# Side-chain replacements in a minibinder for a Nocardia protein

Our target is a nuclear transport factor 2 family protein from Nocardia tengchongensis.

Here is its sequence: MASTIRFIADSPLAVRGLTIWAAAFPQRLNLRVYFRSPNLECMASADQITAVMHEYLDAINSGDNLAVLRLFAADATVEDPVGSETKSAYEFFAAPFPSRPRLELVSPVSATDDGSAAAMAFTLRMMLHGRPATIDVVDVMRFDRAGNIIQMRAHWGSTNITLSGADSITETGSTEPHETARTTV

And here is the starting minibinder: SPVASMSPAELARAVKRLLEDLFRDLGVPAGIIVTEDDEVIVQFDARSPERGREVSRIVGETVEEFLAQ

Computed backbone of the complex, before any changes:
Amino acid sequence: MASTIRFIADSPLAVRGLTIWAAAFPQRLNLRVYFRSPNLECMASADQITAVMHEYLDAINSGDNLAVLRLFAADATVEDPVGSETKSAYEFFAAPFPSRPRLELVSPVSATDDGSAAAMAFTLRMMLHGRPATIDVVDVMRFDRAGNIIQMRAHWGSTNITLSGADSITETGSTEPHETARTTV
Amino acid sequence: SPVASMSPAELARAVKRLLEDLFRDLGVPAGIIVTEDDEVIVQFDARSPERGREVSRIVGETVEEFLAQ
């Protein structure tokens, strides 16, 4: 009688019509188990996936990694930036960021009528090697029929990075010998 | 037993591998991660609430058996 699995019903986002459950083993192992299943026949719409894109930004901005992961299907993939190693969304979003990024849309979300794809352009502000930085990003996402993200491809590269004061000090020979922080967009 | 002597980090990784095998055997796609605080997070999609609860019960029983070694 040392361990008990408990189902914890959270308030799922109505746009996906899913129920999320959690369980824990508190004495030796912190384990959480979540699943999603359709409550009814679910069909994503352009409005619903637009809401998911906004929820993604809000979840990242709040630092709520579980809220981020809940937007993704279990086998979803992330390519960030495009051209790098593709990872599972769970692998990608499991690690906390070294500093909390701030994401701001630069234009309205674009979404397909059939609810299968959306794209957004945003500015990410963060500290990079102790300096304020801005990264301009375009995320392109694909969705399953229930409105879960199944693929995220983040488009950005070195030409999209602006360091605060970079024009005057970027090439001064500064070195970050111990900086190993991961940059995630 | 080797399980009883595992550190929290070792235990979390062993459970992640155990559950990867379980979900593969069940044919159920799942995301399984270990956080910096050695928490194991599992998420899967189920075709029905009943199936979701059954898979979750199997996960719990499998982990309990593993921890009891």

Every structure and binding outcome we discuss is a computed prediction, with no affinity measurement behind it.

## V40Y

We begin with V40Y, which is predicted to impair binding. Val40, on the binder's second strand, pairs its backbone with target Asn30 and Arg32 and rests against Leu31. With tyrosine, the binder cannot be placed reliably, perhaps because the ring is too bulky for this pairing. The starting design remains our template, the best design so far.

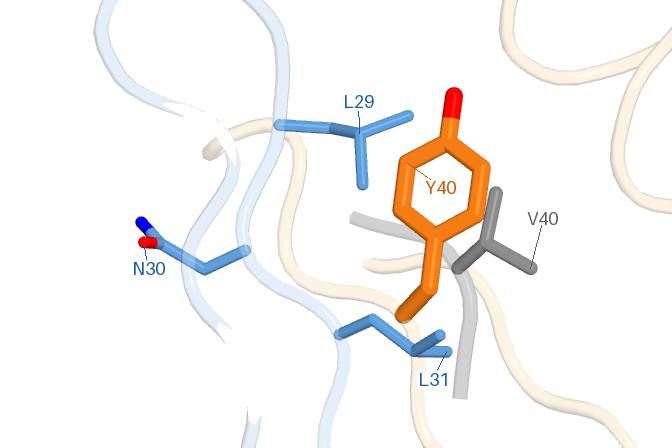
V40Y beside target Leu29, Asn30 and Leu31, with the old side chain in gray, the new one in orange and target residues in blue. In every panel, a dashed line is a polar contact in that particular model; the text follows the consensus of the predictions, so the two can differ.

## S48D

With S48D, predicted binding stays about level. This loop serine only grazes target Ser37, and aspartate merely brushes Ser37 and Pro38, so the new charge seems to have little to work with. We keep serine.

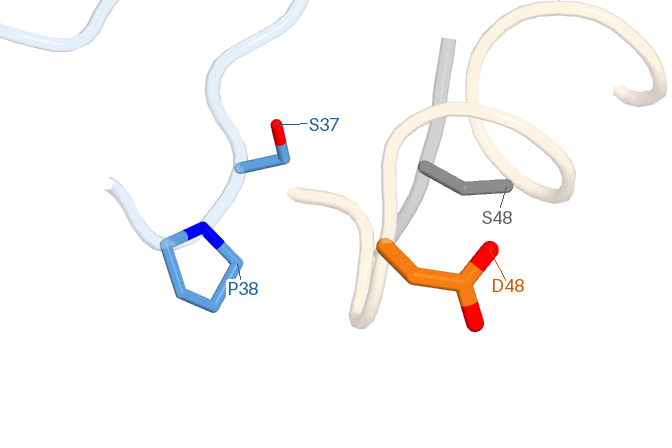
S48D with target Ser37 and Pro38.

## A4Q

The replacement A4Q is expected neither to help nor to hurt. Either loop residue makes only glancing contact with target Arg28. Elsewhere, binder Ile41 picks up packing against target Arg32, to no evident benefit, and the template stands.

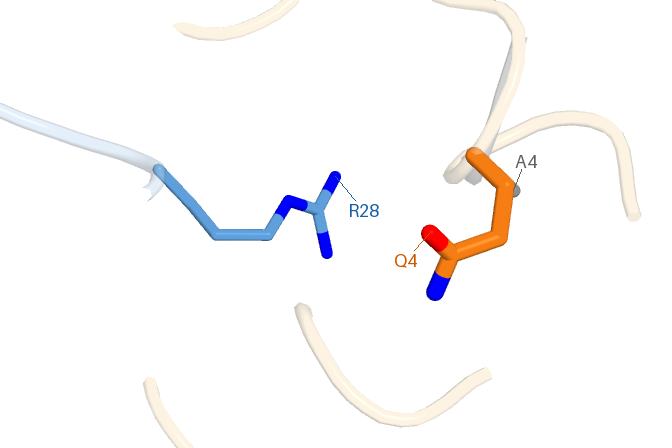
A4Q near target Arg28, with the old binder superimposed on the new pose.

## E64D

Next comes E64D, and the modelled interaction is essentially unchanged. Glu64, in the binder's second helix, lies against target Ser3, whereas the shorter aspartate finds no lasting partner. Binder Arg53 also loses its packing with target Phe35. Both contacts look dispensable, and we stay with Glu64.

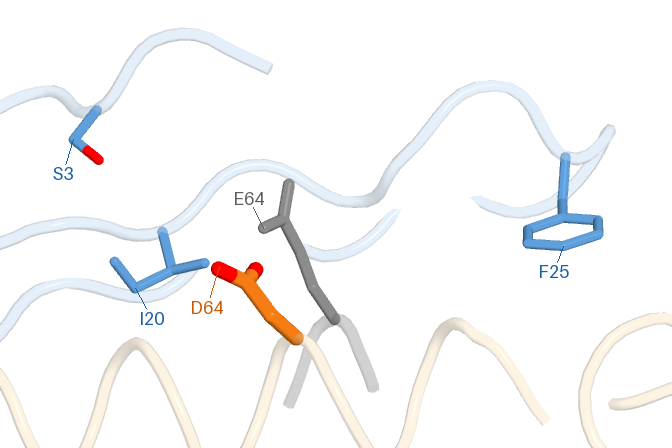
E64D with target Ser3, Ile20 and Phe25.

## Q43Y

Q43Y makes no appreciable difference to predicted binding. On the second strand, Gln43 packs against target Tyr34 and Tyr90, and hydrogen-bonds to Tyr90 and the Phe72 backbone. Tyrosine gives up those bonds and lies against target Leu18, Tyr34 and Arg70, while binder Glu64 gains contact with target Ile5. New packing may offset the lost polar contacts. The template is unchanged.

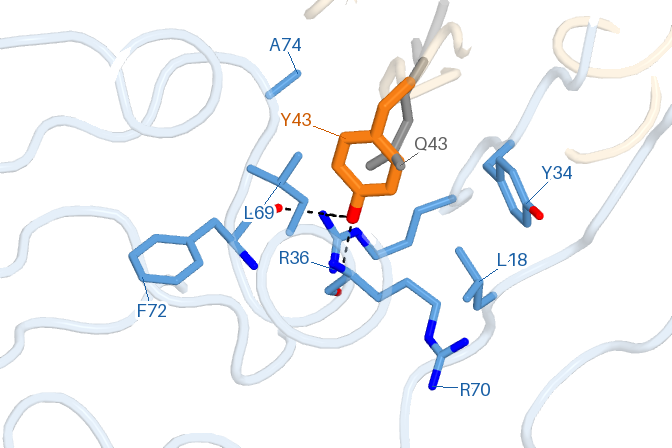
Q43Y among target Leu18, Tyr34, Arg70 and Phe72.

## F44I

One residue along, F44I leaves predicted binding about where it was. Isoleucine preserves the backbone hydrogen bonds to target Tyr34 and Arg36 and the packing against Phe35, but loses Val33. Binder Asp45 gains packing with target Arg36. A smaller hydrophobic side chain apparently suffices, though we retain Phe44.

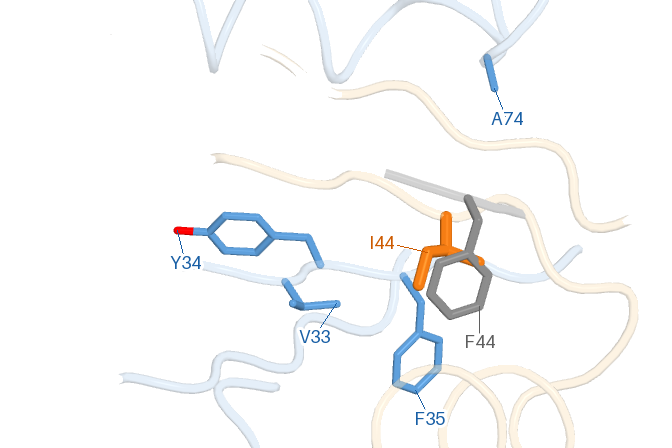
F44I beside target Val33, Tyr34 and Phe35.

## I33F

On the first strand, I33F is predicted to be neutral. Isoleucine touches target Ala94, and phenylalanine reaches Leu69 as well. Notice that extra hydrophobic contact need not make a better design. Ile33 stays.

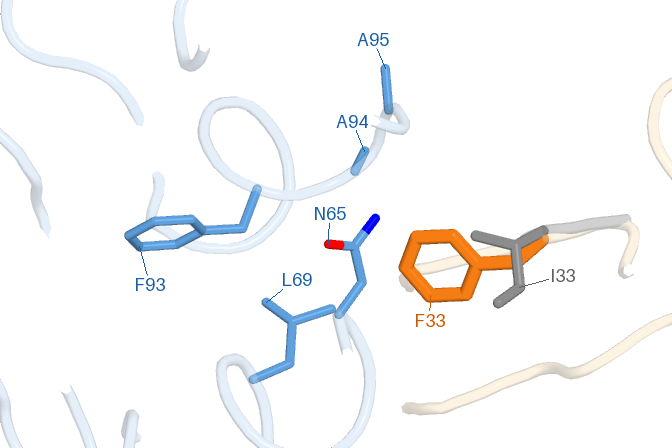
I33F near target Leu69 and Ala94, with the old binder overlaid on the new pose.

## I41Y

Now take I41Y, which is predicted to improve binding. Ile41, on the second strand, sits against target Tyr34 and Leu66. Tyrosine keeps these partners and adds packing and a hydrogen bond with target Arg32, although binder Arg53 loses contact with target Phe35. A ring with a polar tip plausibly suits this patch, where hydrophobic surface adjoins a charged side chain. This design becomes the template.

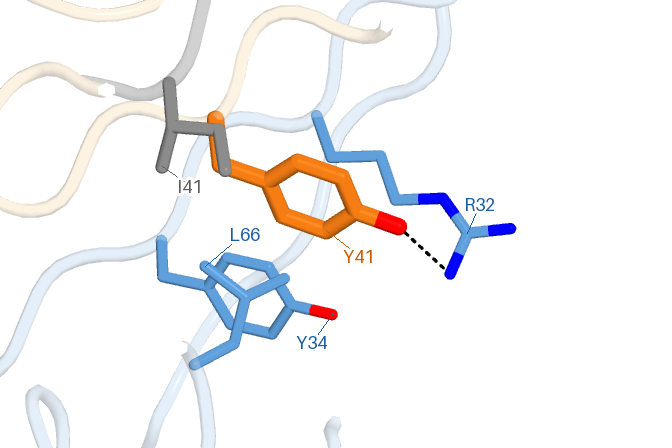
I41Y with target Arg32, Tyr34 and Leu66.

## F44Y and V63P

This step combines F44Y and V63P, and the modelled interaction gets much weaker. In the template, Phe44 packs against target Val33 and Phe35, while the binder's Val63 meets target Phe25 and Leu31. The variant yields no trustworthy bound arrangement. Proline may disrupt the second helix, and the added hydroxyl may suit its hydrophobic neighbours poorly, but this step cannot separate the effects. We take neither forward.

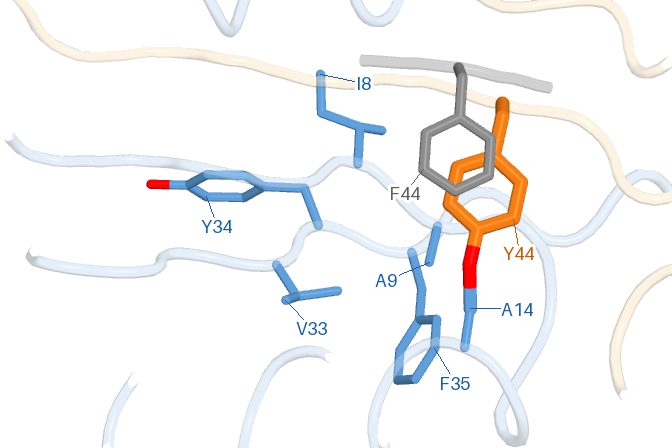
The F44Y replacement of this pair, near target Val33, Tyr34 and Phe35.

## A46P

For A46P, computed binding holds steady. Ala46, in the loop after the second strand, makes a backbone hydrogen bond with target Arg36. Proline, which has no amide hydrogen, loses that bond but nestles against Phe35 and Arg36. It looks like an even trade, and the template keeps alanine.

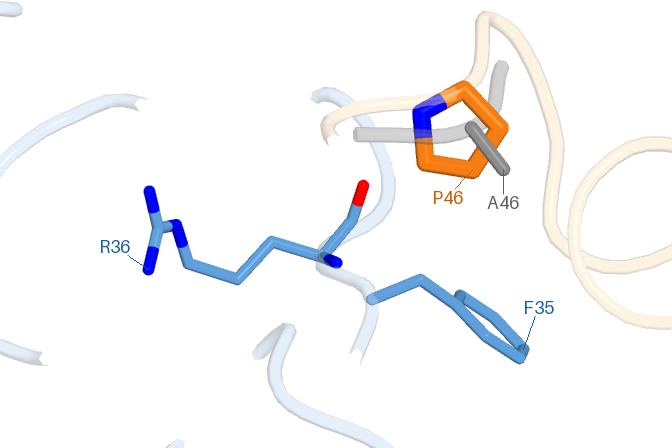
A46P beside target Phe35 and Arg36.

## Q43K

Back on the second strand, Q43K is expected to help. Lysine retains glutamine's packing with target Tyr34 and Tyr90 and adds Leu18. It exchanges the hydrogen bond to Tyr90 for bonds to Asn148 and the Phe72 backbone. Binder Asp45 also gains a hydrogen bond to target Asn148, while binder Pro49 loses contact with target Ser37.

The positive charge sits near target Arg36, which would ordinarily be unfavorable. Lysine may outweigh that by combining packing with hydrogen bonds from its flexible tip, where tyrosine offered packing alone. Lys43 joins Tyr41 in the template.

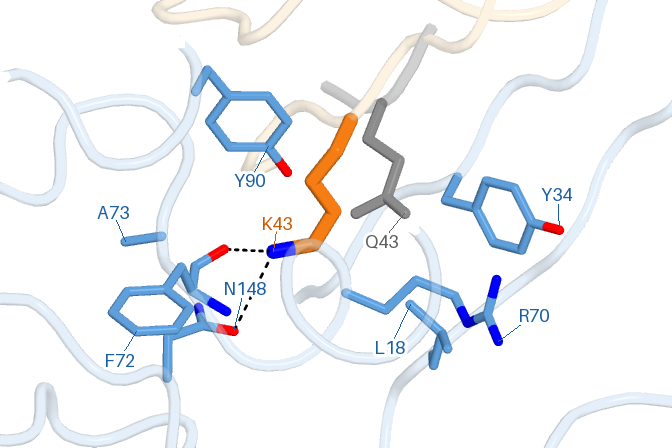
Q43K among target Leu18, Tyr34, Phe72, Tyr90 and Asn148.

## L67K

L67K is predicted to impair binding severely. Leu67, near the end of the second helix, lies against target Phe25 and Leu29, whereas lysine only skims Ser3. Binder Leu11 gains contact with target Leu29, but binder Lys43 and Asp45 lose their hydrogen bonds to target Asn148. The likely problem is that a charged side chain covers this hydrophobic patch poorly. We keep leucine.

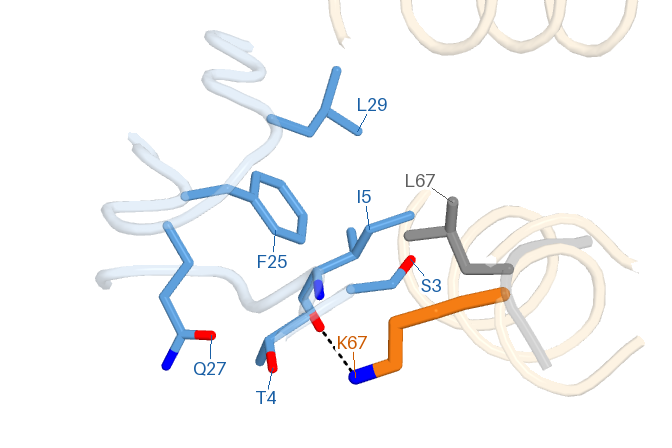
L67K with target Ser3, Phe25 and Leu29.

## D38N and S56T

When D38N and S56T go in together, the modelled interaction gets stronger. On the second strand, Asp38 has no stable target partner, and asparagine just brushes target Leu29. In the second helix, Ser56 lightly touches target Trp21, Val33 and Phe35, while threonine, with its extra methyl group, packs against Trp21 and Val33. Binder Thr35 loses contact with target Leu66.

The closer packing is a tempting explanation, but removing a negative charge could matter too, and neither replacement is tested alone. Both enter the template.

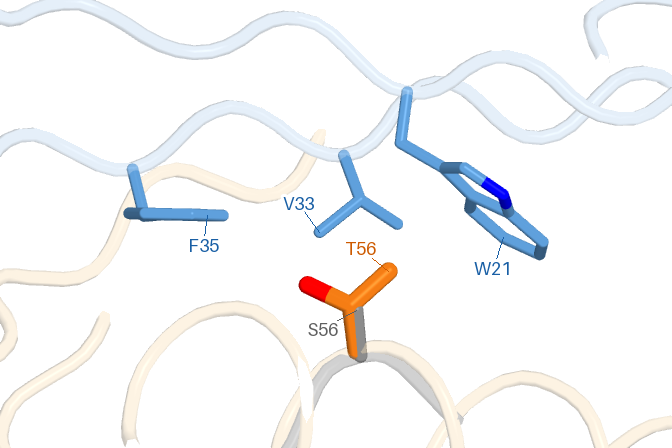
S56T beside target Trp21, Val33 and Phe35.

## F44Y

On its own, F44Y is expected to hurt. Like phenylalanine, tyrosine packs against target Val33 and Phe35 and pairs its backbone with Tyr34 and Arg36, so the local contacts do not explain the result.

Elsewhere, binder Glu39 gains a salt bridge to target Arg32, and binder Thr56 meets target Phe7. However, binder Lys43 loses its bond to target Asn148, and binder Asp45 its packing with target Ala73. Since isoleucine is tolerated in an earlier template, the hydroxyl's polarity or added length may be unsettling the strand. Phe44 remains.

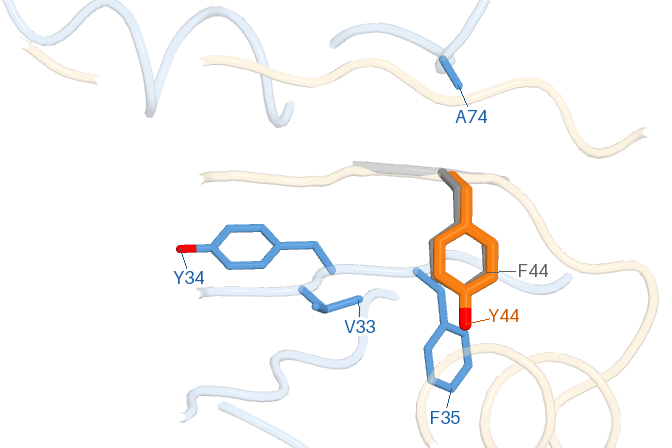
F44Y with target Val33, Tyr34, Phe35 and Ala74.

## A46Q

With A46Q, the modelled interaction becomes far weaker. Glutamine keeps alanine's backbone bond to target Arg36 and adds one to Ser37. Binder Pro49 and Glu64 even gain packing, with target Ser37 and Phe25 respectively.

Yet binder Lys43 and Asp45 lose their bonds to target Asn148, and Asp45 also parts from target Ala73. Given that compact proline is tolerated earlier, the longer side chain may displace its neighbours, though the contacts do not clearly account for so large an effect. The template keeps Ala46.

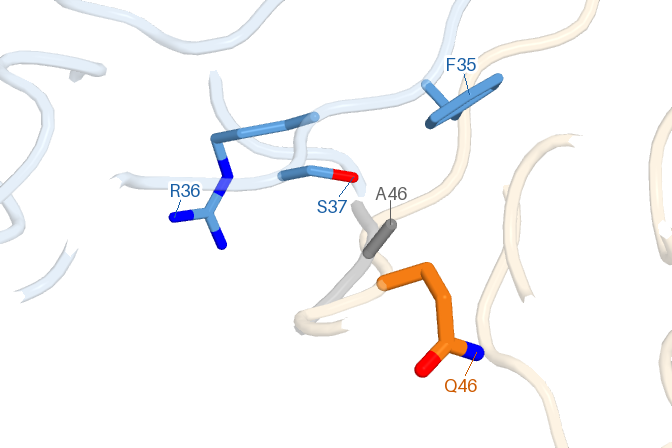
A46Q near target Phe35, Arg36 and Ser37.

## L67S

The replacement L67S is predicted to impair binding. Leucine packs against target Phe25, which little serine scarcely reaches. Binder Val3 and Leu11 also let go of target Arg28, with Leu11 moving to target Gln27 and Leu29, and binder Glu36 gains contact with target Pro96. Together with the lysine result, this suggests that position 67 needs hydrophobic bulk. Leu67 stays.

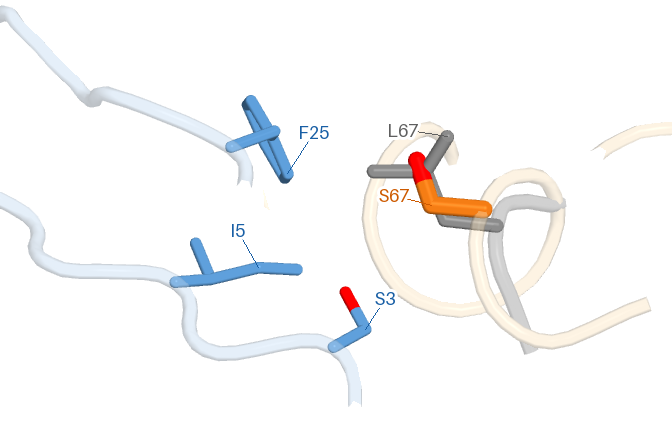
L67S with target Ser3, Ile5 and Phe25.

## D38N, I41Y, Q43K and S56T together

Our best design carries D38N, I41Y, Q43K and S56T. It is predicted to bind far better than the starting design, and its interface is modelled with confidence.

Here is its sequence: SPVASMSPAELARAVKRLLEDLFRDLGVPAGIIVTEDNEVYVKFDARSPERGREVTRIVGETVEEFLAQ

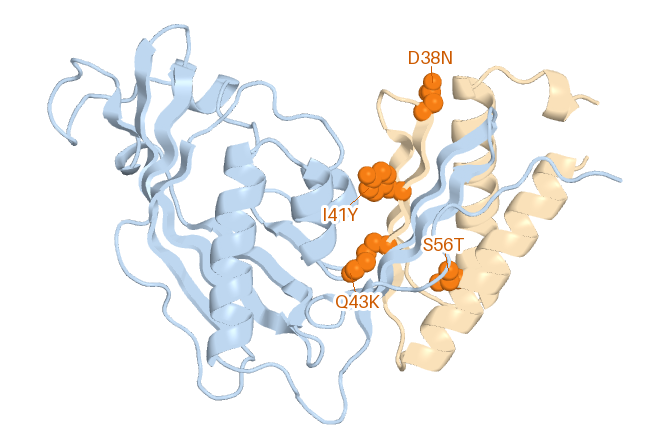
The whole final complex, with the target in pale blue, the binder in pale orange and side chains that differ from the start as orange spheres.

So what does this target want? The predictions favor a binder strand whose backbone, at positions 40, 42, 44 and the adjoining 46, pairs with target Asn30, Arg32, Tyr34 and Arg36. Along it, they favor tyrosine at 41, against target Arg32, Tyr34 and Leu66, although its hydrogen bond is absent from the final model. At 43 they favor lysine, which reaches target Phe72 and Asn148, with binder Asp45 also bonding to Asn148.

On the second helix, they favor hydrophobic side chains at 63 and 67 to cover target Phe25. Threonine at 56, against target Trp21 and Val33, is favored in combination with asparagine at 38.

They argue for keeping position 40 compact, 44 nonpolar and 46 small. That means avoiding tyrosine at 40 or 44, glutamine at 46, and lysine or serine at 67, and treating proline in the second helix with suspicion.